The target is a TfoX N-terminal domain-containing protein from Comamonadaceae.

Target sequence: MPARPLSDEALQLAAAVRDALAHRGDVEERTLFGCLAFMVDGKLCLGVKGDELLVRLPPQRHAEFQERQGAREMSPTGKMPGYFWVEPDGYATRTQWEAWLHEALAFNPLARATPARRQRPGARDAEV

Starting nanobody, numbered sequentially along the chain: QVQLVETGGGSVQAGDSLTLSCAASERISSIYAMGWYRQVPGKEREPVAALAVLTGSGNYADSVEGRFTISRDNAKNTMYLRMSSLKPEDTAVYYCAADFPIRSNGQYLYWGQGTQVTVSS

In silico complex, binder last:
Amino acid sequence: MPARPLSDEALQLAAAVRDALAHRGDVEERTLFGCLAFMVDGKLCLGVKGDELLVRLPPQRHAEFQERQGAREMSPTGKMPGYFWVEPDGYATRTQWEAWLHEALAFNPLARATPARRQRPGARDAEV
Amino acid sequence: QVQLVETGGGSVQAGDSLTLSCAASERISSIYAMGWYRQVPGKEREPVAALAVLTGSGNYADSVEGRFTISRDNAKNTMYLRMSSLKPEDTAVYYCAADFPIRSNGQYLYWGQGTQVTVSS
Repeated sequence: MPARPLSDEALQLAAAVRDALAHRGDVEERTLFGCLAFMVDGKLCLGVKGDELLVRLPPQRHAEFQERQGAREMSPTGKMPGYFWVEPDGYATRTQWEAWLHEALAFNPLARATPARRQRPGARDAEV
Repeated sequence: QVQLVETGGGSVQAGDSLTLSCAASERISSIYAMGWYRQVPGKEREPVAALAVLTGSGNYADSVEGRFTISRDNAKNTMYLRMSSLKPEDTAVYYCAADFPIRSNGQYLYWGQGTQVTVSS
């Protein structure tokens, strides 16, 4: 399958996220269907798709974040509360940018594991 | 170098309230996030509450939602955890922690020394 390069906007936004997380030793990057995901402490925290920032925020405060400039919920059916895409006009100022980072990083320790990895015994070989 | 000092722990009875304090040696406005963790001997530390420092927003583990409140006072450079309706299950050593940008050595989460909270039935 052909690799899909990130757009120039995505590369710039990813660089900004990397810079904001540069002090952390527990960040891993994953590519998920054209979205560059930043895993912090093994849990999805932030992401980049095109010029949009993905933020993972407290589900209990979903309605609050839905009202912020440039934010739209990731799942229109409501199945992923707390996940938002943020357009450039929602992170255009330093204050806006830092607010999203602070909220995502503050929530991250409390977040449930994503992708919902569970402790598993070794692969279950078929017992026949 | 960031230092965090917890105070306010002690022994109380179930149903009582207690407030923990975490004084920081550096301005907390430089910190991305602060929080409280707790640890019962033989178990891993677990997150209890977290504060997005710029916005002042508090977030909570399910086990304490509705009972605990995280807050801060920027002028005193101090974070608080107000714990109400305490249960014996809340007995633990409580640690404050900060996600503070560092300039060297790779340390990114700073921890206090811990304060014991004991809740008797």

All structures and binding outcomes here are computed predictions, not measurements.

## I31Q

Q: What does the mutation I31Q do in the binder's CDR1?

A: The candidate comes out behind the starting sequence in the prediction. Isoleucine and glutamine both only graze target H102, so the contacts do not explain the drop.

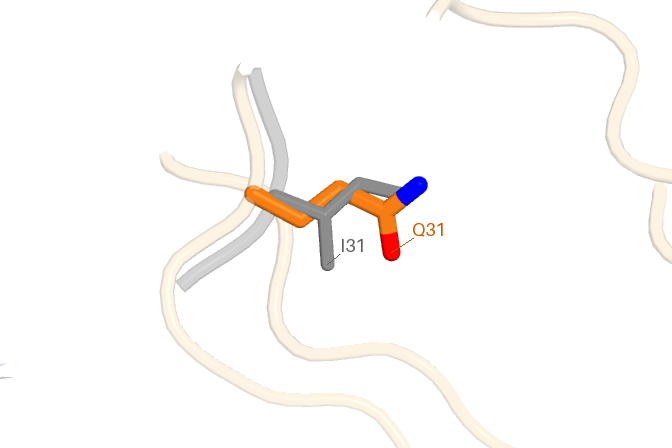
Close-up of I31Q, with no target residue near enough to draw; close-ups show the old side chain gray, the new one orange and target residues blue. Each close-up shows one of several predicted models, with close polar atoms joined by dashes; the text goes by what most predictions agree on, which may be fewer bonds.

## Y108W

Q: How does Y108W fare in CDR3?

A: Predicted affinity is about the same, and the parent sequence, the best design so far, stays. Either ring lies against the target loop of H23, R24, G25 and D26.

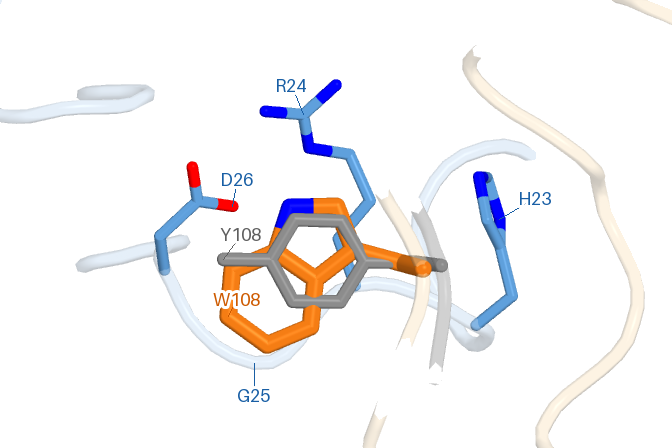
Y108W with target H23, R24, G25 and D26.

## Y108Q

Q: And Y108Q at the same position?

A: It comes out far behind in the prediction, with no reliable bound arrangement. Glutamine probably cannot replace the broad face that an aromatic ring offers the target's H23–D26 loop.

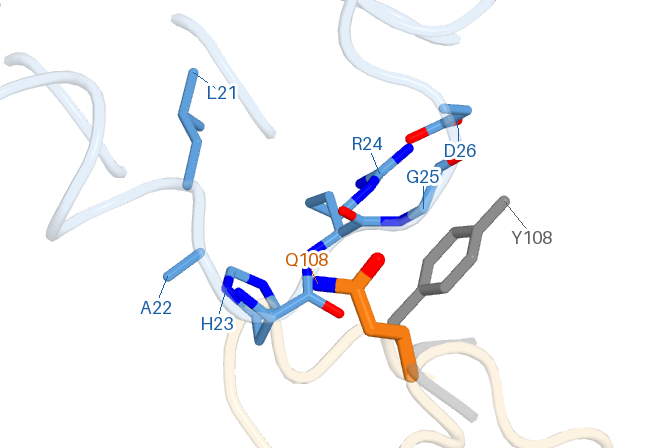
Y108Q laid onto the parent's pose, with target L21 through D26.

## Y32F

Q: What follows when Y32F removes a hydroxyl from CDR1?

A: Predicted affinity is lower. Phenylalanine keeps tyrosine's packing against target H23, H102 and L105 and its backbone hydrogen bond to H102, and binder D62 even gains a salt bridge with target R112. The hydroxyl seems to matter, though these contacts do not show why.

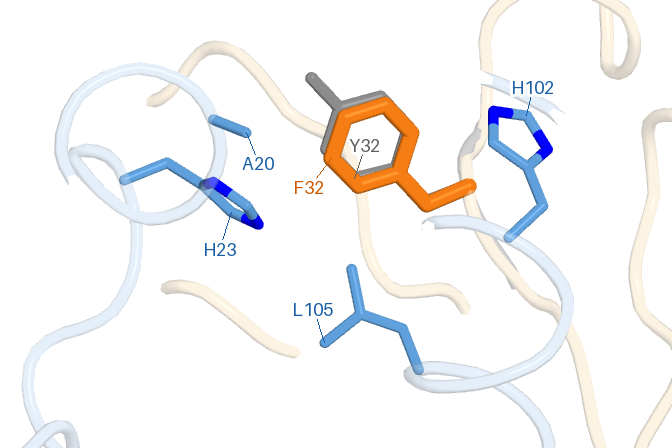
Y32F with target A20, H23, H102 and L105.

## A52R

Q: What happens with A52R in CDR2?

A: The prediction puts it far behind, and the complex cannot be modelled with confidence. Binder A52 sits against the target helix at H102 and E103. Arginine might be expected to pair with that glutamate, but there is probably no room for it.

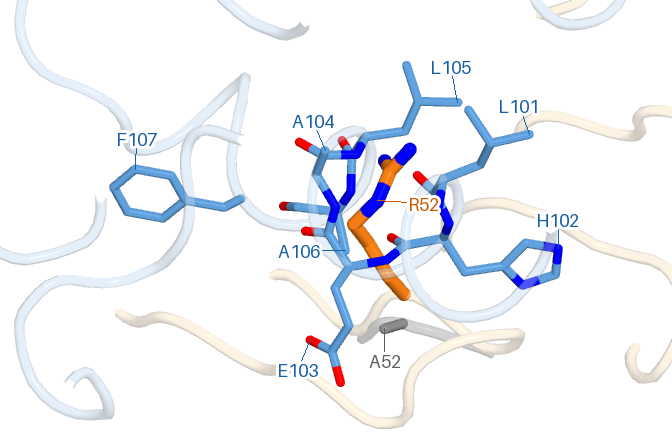
A52R laid onto the parent's pose, with target L101 through F107.

## D99T

Q: How does the CDR3 mutation D99T compare with the parent sequence?

A: Its predicted affinity is much lower, and its placement is uncertain. Binder D99 hydrogen-bonds to target H23 and forms a salt bridge with R24. Threonine has no charge to offer that arginine, a likely cause of the loss.

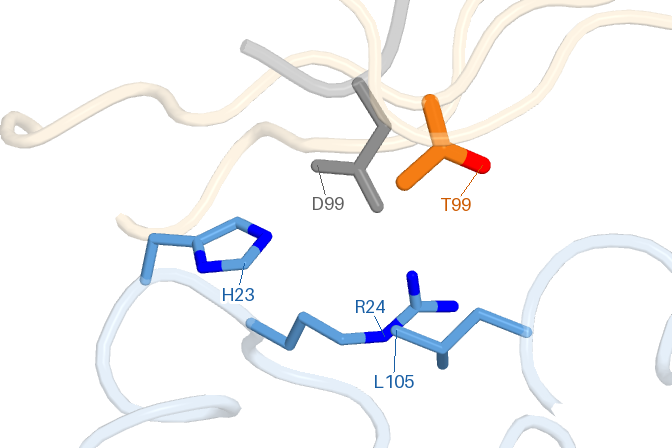
D99T with target H23, R24 and L105.

## Y32G

Q: What does Y32G do in CDR1?

A: This candidate falls far behind in the prediction. Tyrosine's packing on target H23, H102 and L105 and its backbone hydrogen bond give way to a faint touch on H102. The loss exceeds that with phenylalanine, suggesting that the ring supplies much of this position's value.

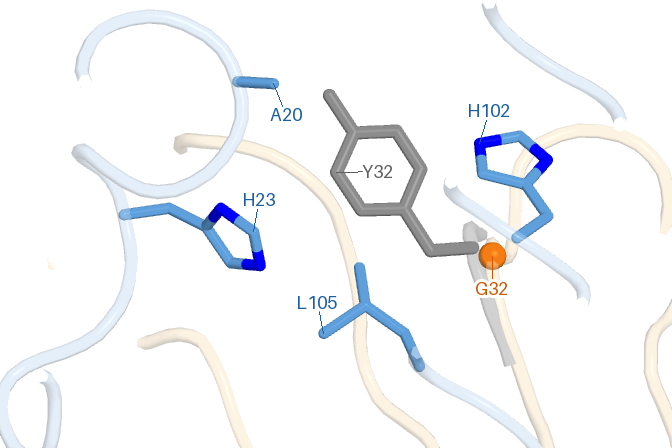
Y32G with target A20, H23, H102 and L105.

## G58D

Q: Where does G58D, in CDR2, leave the design?

A: It comes out behind in the prediction. Glycine just brushes target R61, and aspartate makes no lasting target contact despite its complementary charge. Binder Y37 gains packing on target P109, so the cost may lie elsewhere, perhaps in a backbone shape that suits glycine.

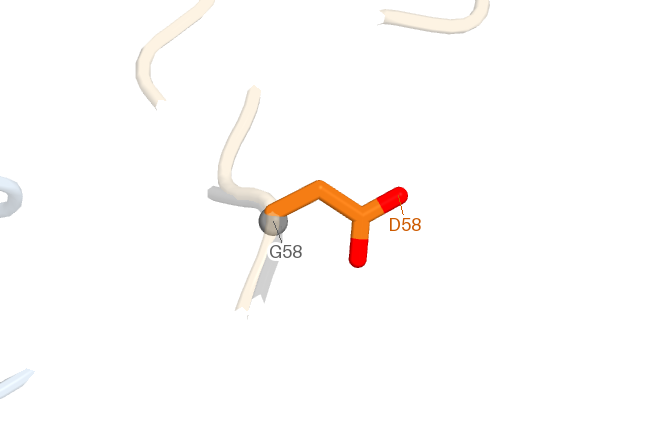
G58D, with no target residue close enough to draw.

## A52K

Q: How does CDR2 respond to A52K?

A: Predicted affinity is far lower, and no dependable pose emerges. Like arginine, lysine puts a long, charged chain where alanine's methyl meets target H102 and E103. Crowding would explain both results, although neither separates size from charge.

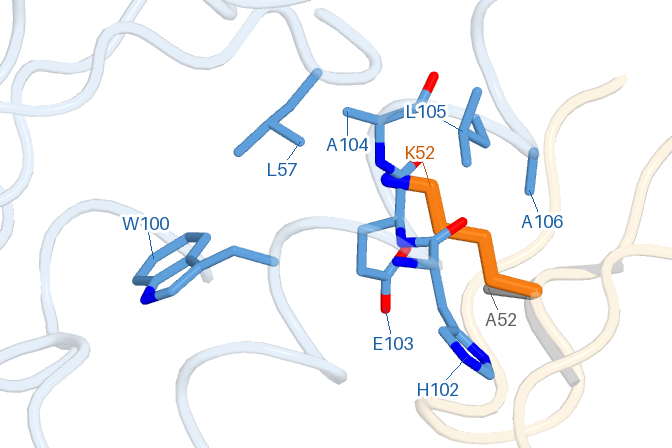
A52K laid onto the parent's pose, with target L57, W100 and H102 through A106.

## P101K

Q: What comes of P101K in CDR3?

A: The candidate comes out ahead in the prediction and becomes the parent sequence. Proline rests against target H23, whereas lysine forms a salt bridge with target E98 and a hydrogen bond to H102. Binder Y32 also gains packing on target L101 and a hydrogen bond to the backbone of target A20. Reaching an exposed acid with a flexible, positive side chain plausibly drives the gain, though removing proline may also free the loop.

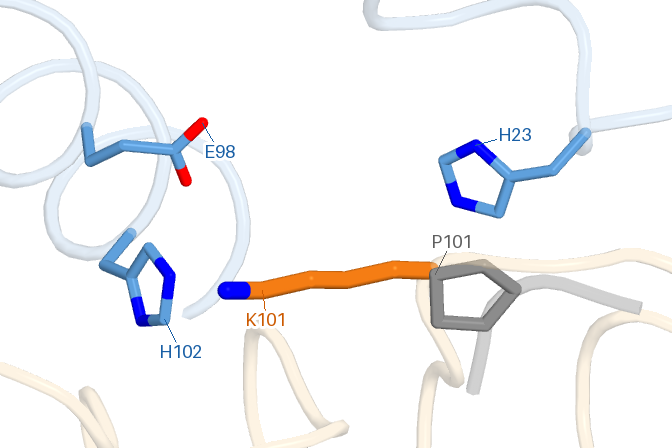
P101K with target H23, E98 and H102.

## D99N

Q: With P101K in place, what does D99N do?

A: Predicted affinity is much lower, with no trustworthy model of the complex. Asparagine has nearly aspartate's shape and can still form hydrogen bonds, but it cannot make the salt bridge to target R24. That points to charge as the important feature.

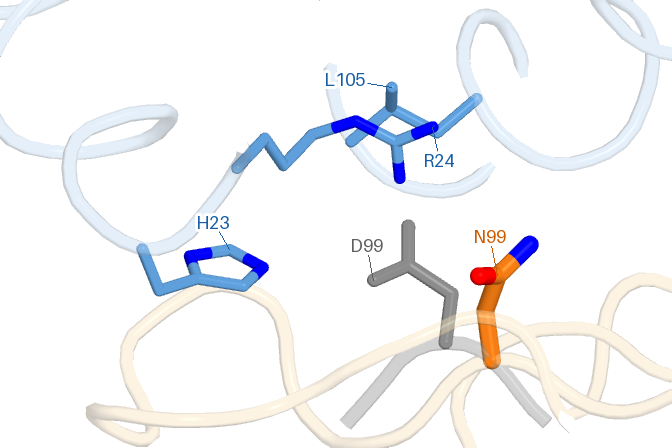
D99N with target H23, R24 and L105.

## D99G

Q: And D99G?

A: It too lands far behind in the prediction, without a settled pose. Glycine has no side chain to offer target H23 or R24. Threonine, asparagine and glycine differ in shape, but all lack the carboxylate, which appears to anchor CDR3.

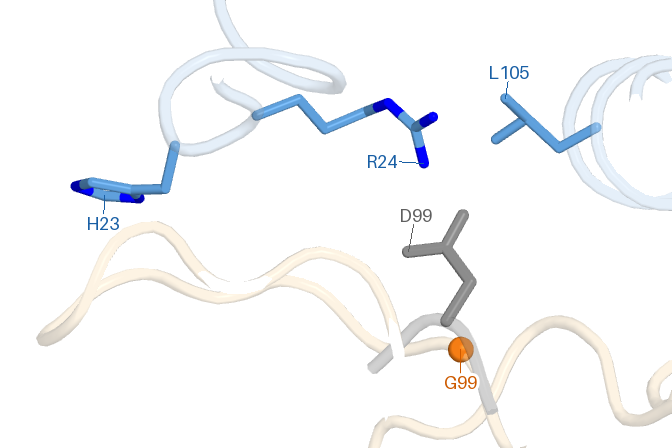
D99G with target H23, R24 and L105.

## I31S

Q: What is the effect of I31S in CDR1?

A: Predicted affinity is higher, and the new parent sequence carries both I31S and P101K. Where isoleucine only grazes target H102, serine makes a backbone hydrogen bond to it. Binder L109 also settles against target R24. In exchange, binder L54 loses its backbone hydrogen bond to H102, and binder Y108 loses its packing on target H23 and a hydrogen bond to D26.

Serine's small size may let the backbone approach the helix. Polarity alone seems insufficient, since the larger glutamine fell behind, albeit on an earlier parent.

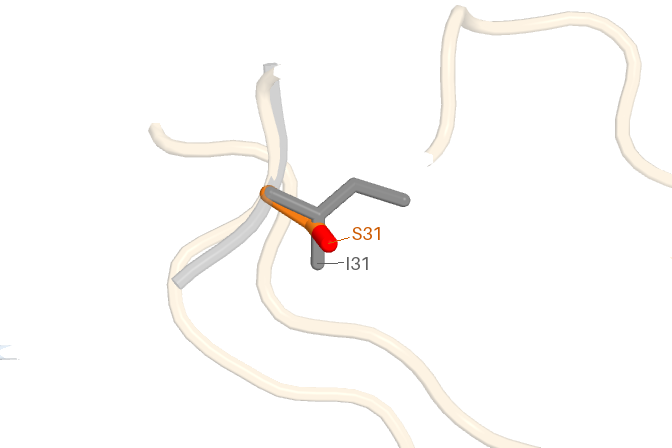
I31S, with no target residue close enough to draw.

## Q107E

Q: What does Q107E do in CDR3?

A: The candidate is roughly level in the prediction and is not kept. Neither residue holds a contact with the target, so the added charge apparently finds no partner.

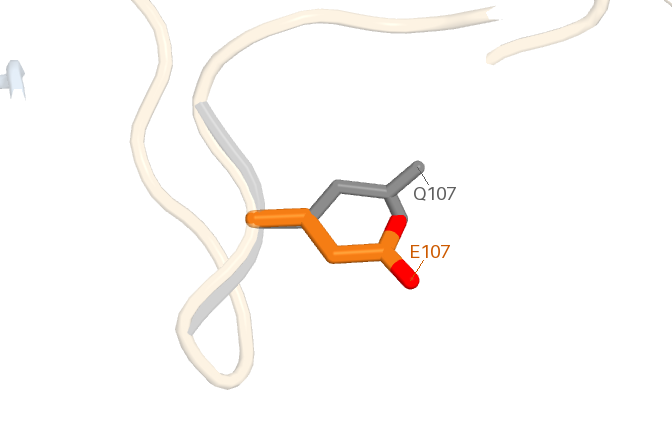
Q107E, with no target residue close enough to draw.

## Y108R

Q: How does Y108R compare with the parent sequence?

A: It comes out behind in the prediction. Tyrosine lies along target R24, G25 and D26. Arginine keeps the packing on D26, forms salt bridges with target D26 and D41 and makes a backbone hydrogen bond to R24, but it also brings its positive charge close to that of R24.

Binder L54 and K101 regain hydrogen bonds to target H102, while binder R103 loses its hold on target H23 and R24, and binder L109 leaves R24. Repulsion and the missing ring probably outweigh the new bonds.

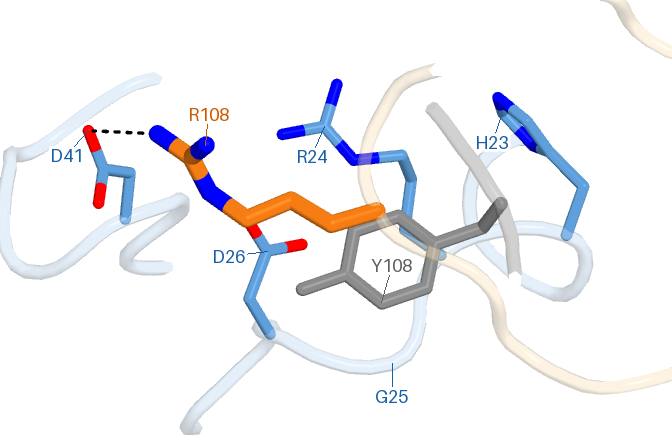
Y108R with target H23, R24, G25, D26 and D41.

## N59R

Q: What about N59R in CDR2?

A: Predicted affinity is lower. Asparagine rests on target P58. Arginine keeps that contact, reaches target A106 and L110 and forms a salt bridge with E103, while binder L54 recovers its backbone hydrogen bond to target H102. However, the new charge sits near target R61, and that repulsion may cost more than the added contacts return.

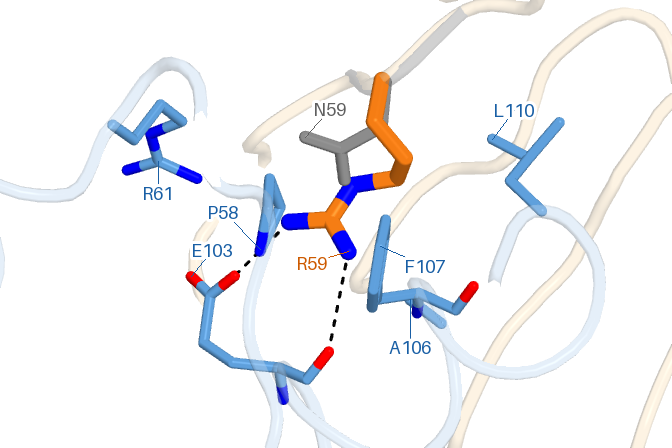
N59R with target P58, R61, E103, A106, F107 and L110.

## Y32K

Q: Where does the CDR1 mutation Y32K land?

A: The prediction places it behind the parent sequence. Lysine keeps the backbone hydrogen bond to target H102 and the packing on H102 and L105, but loses tyrosine's contacts with target H23 and L101 and its hydrogen bond to the A20 backbone.

Binder A33, A50 and L54 gain contacts with target L105, A106 and H102 respectively, while binder R103 and L109 let go of the target's H23–R24 stretch. Lysine seems to mimic only part of a ring that bridges helix and loop.

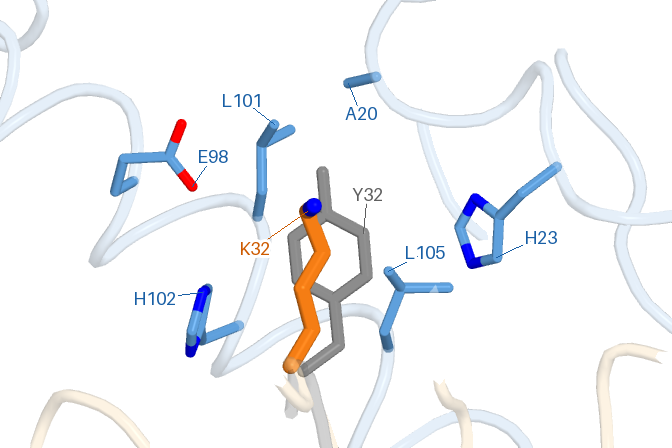
Y32K with target A20, H23, E98, L101, H102 and L105.

## Y108W

Q: What does Y108W do alongside P101K and I31S?

A: Predicted affinity is again essentially unchanged, and tyrosine stays. Tryptophan adds target H23 to the packing on R24, G25 and D26, while binder L109 loses its contact with R24. The two changes may cancel.

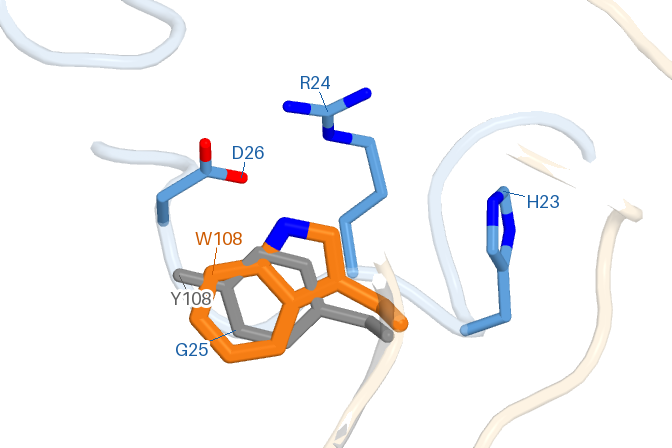
Y108W with target H23, R24, G25 and D26.

## The resulting design

The best design carries I31S and P101K. It comes out far ahead of the starting nanobody in the prediction, with a confidently modelled interface.

Final sequence: QVQLVETGGGSVQAGDSLTLSCAASERISSSYAMGWYRQVPGKEREPVAALAVLTGSGNYADSVEGRFTISRDNAKNTMYLRMSSLKPEDTAVYYCAADFKIRSNGQYLYWGQGTQVTVSS

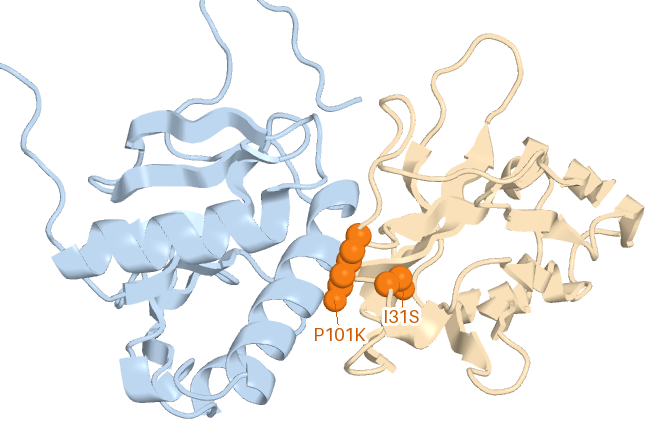
The whole final complex, with the target pale blue, the binder pale orange and the side chains that differ from the start as orange spheres.

## What this target wants

At the target's H23–D26 loop, the predictions favor aspartate at binder position 99, paired with target R24, and an aromatic ring at binder 108, either tyrosine or tryptophan. At binder 32 they favor tyrosine, spanning target A20, H23, L101, H102 and L105.

Along the helix containing target H102, they favor a small serine at binder 31, lysine at binder 101 to reach target E98, and a compact alanine at binder 52. Binder T55 and S57 hydrogen-bond to target E103, and binder Y37 and P47 rest against target P109, though these positions are untested.

The predictions go against neutralizing binder 99, removing the rings at 32 or 108, placing long basic chains at 52, and replacing glycine 58 with aspartate. They also disfavor arginine at binder 59 or 108, where each new salt bridge comes with a target arginine close by.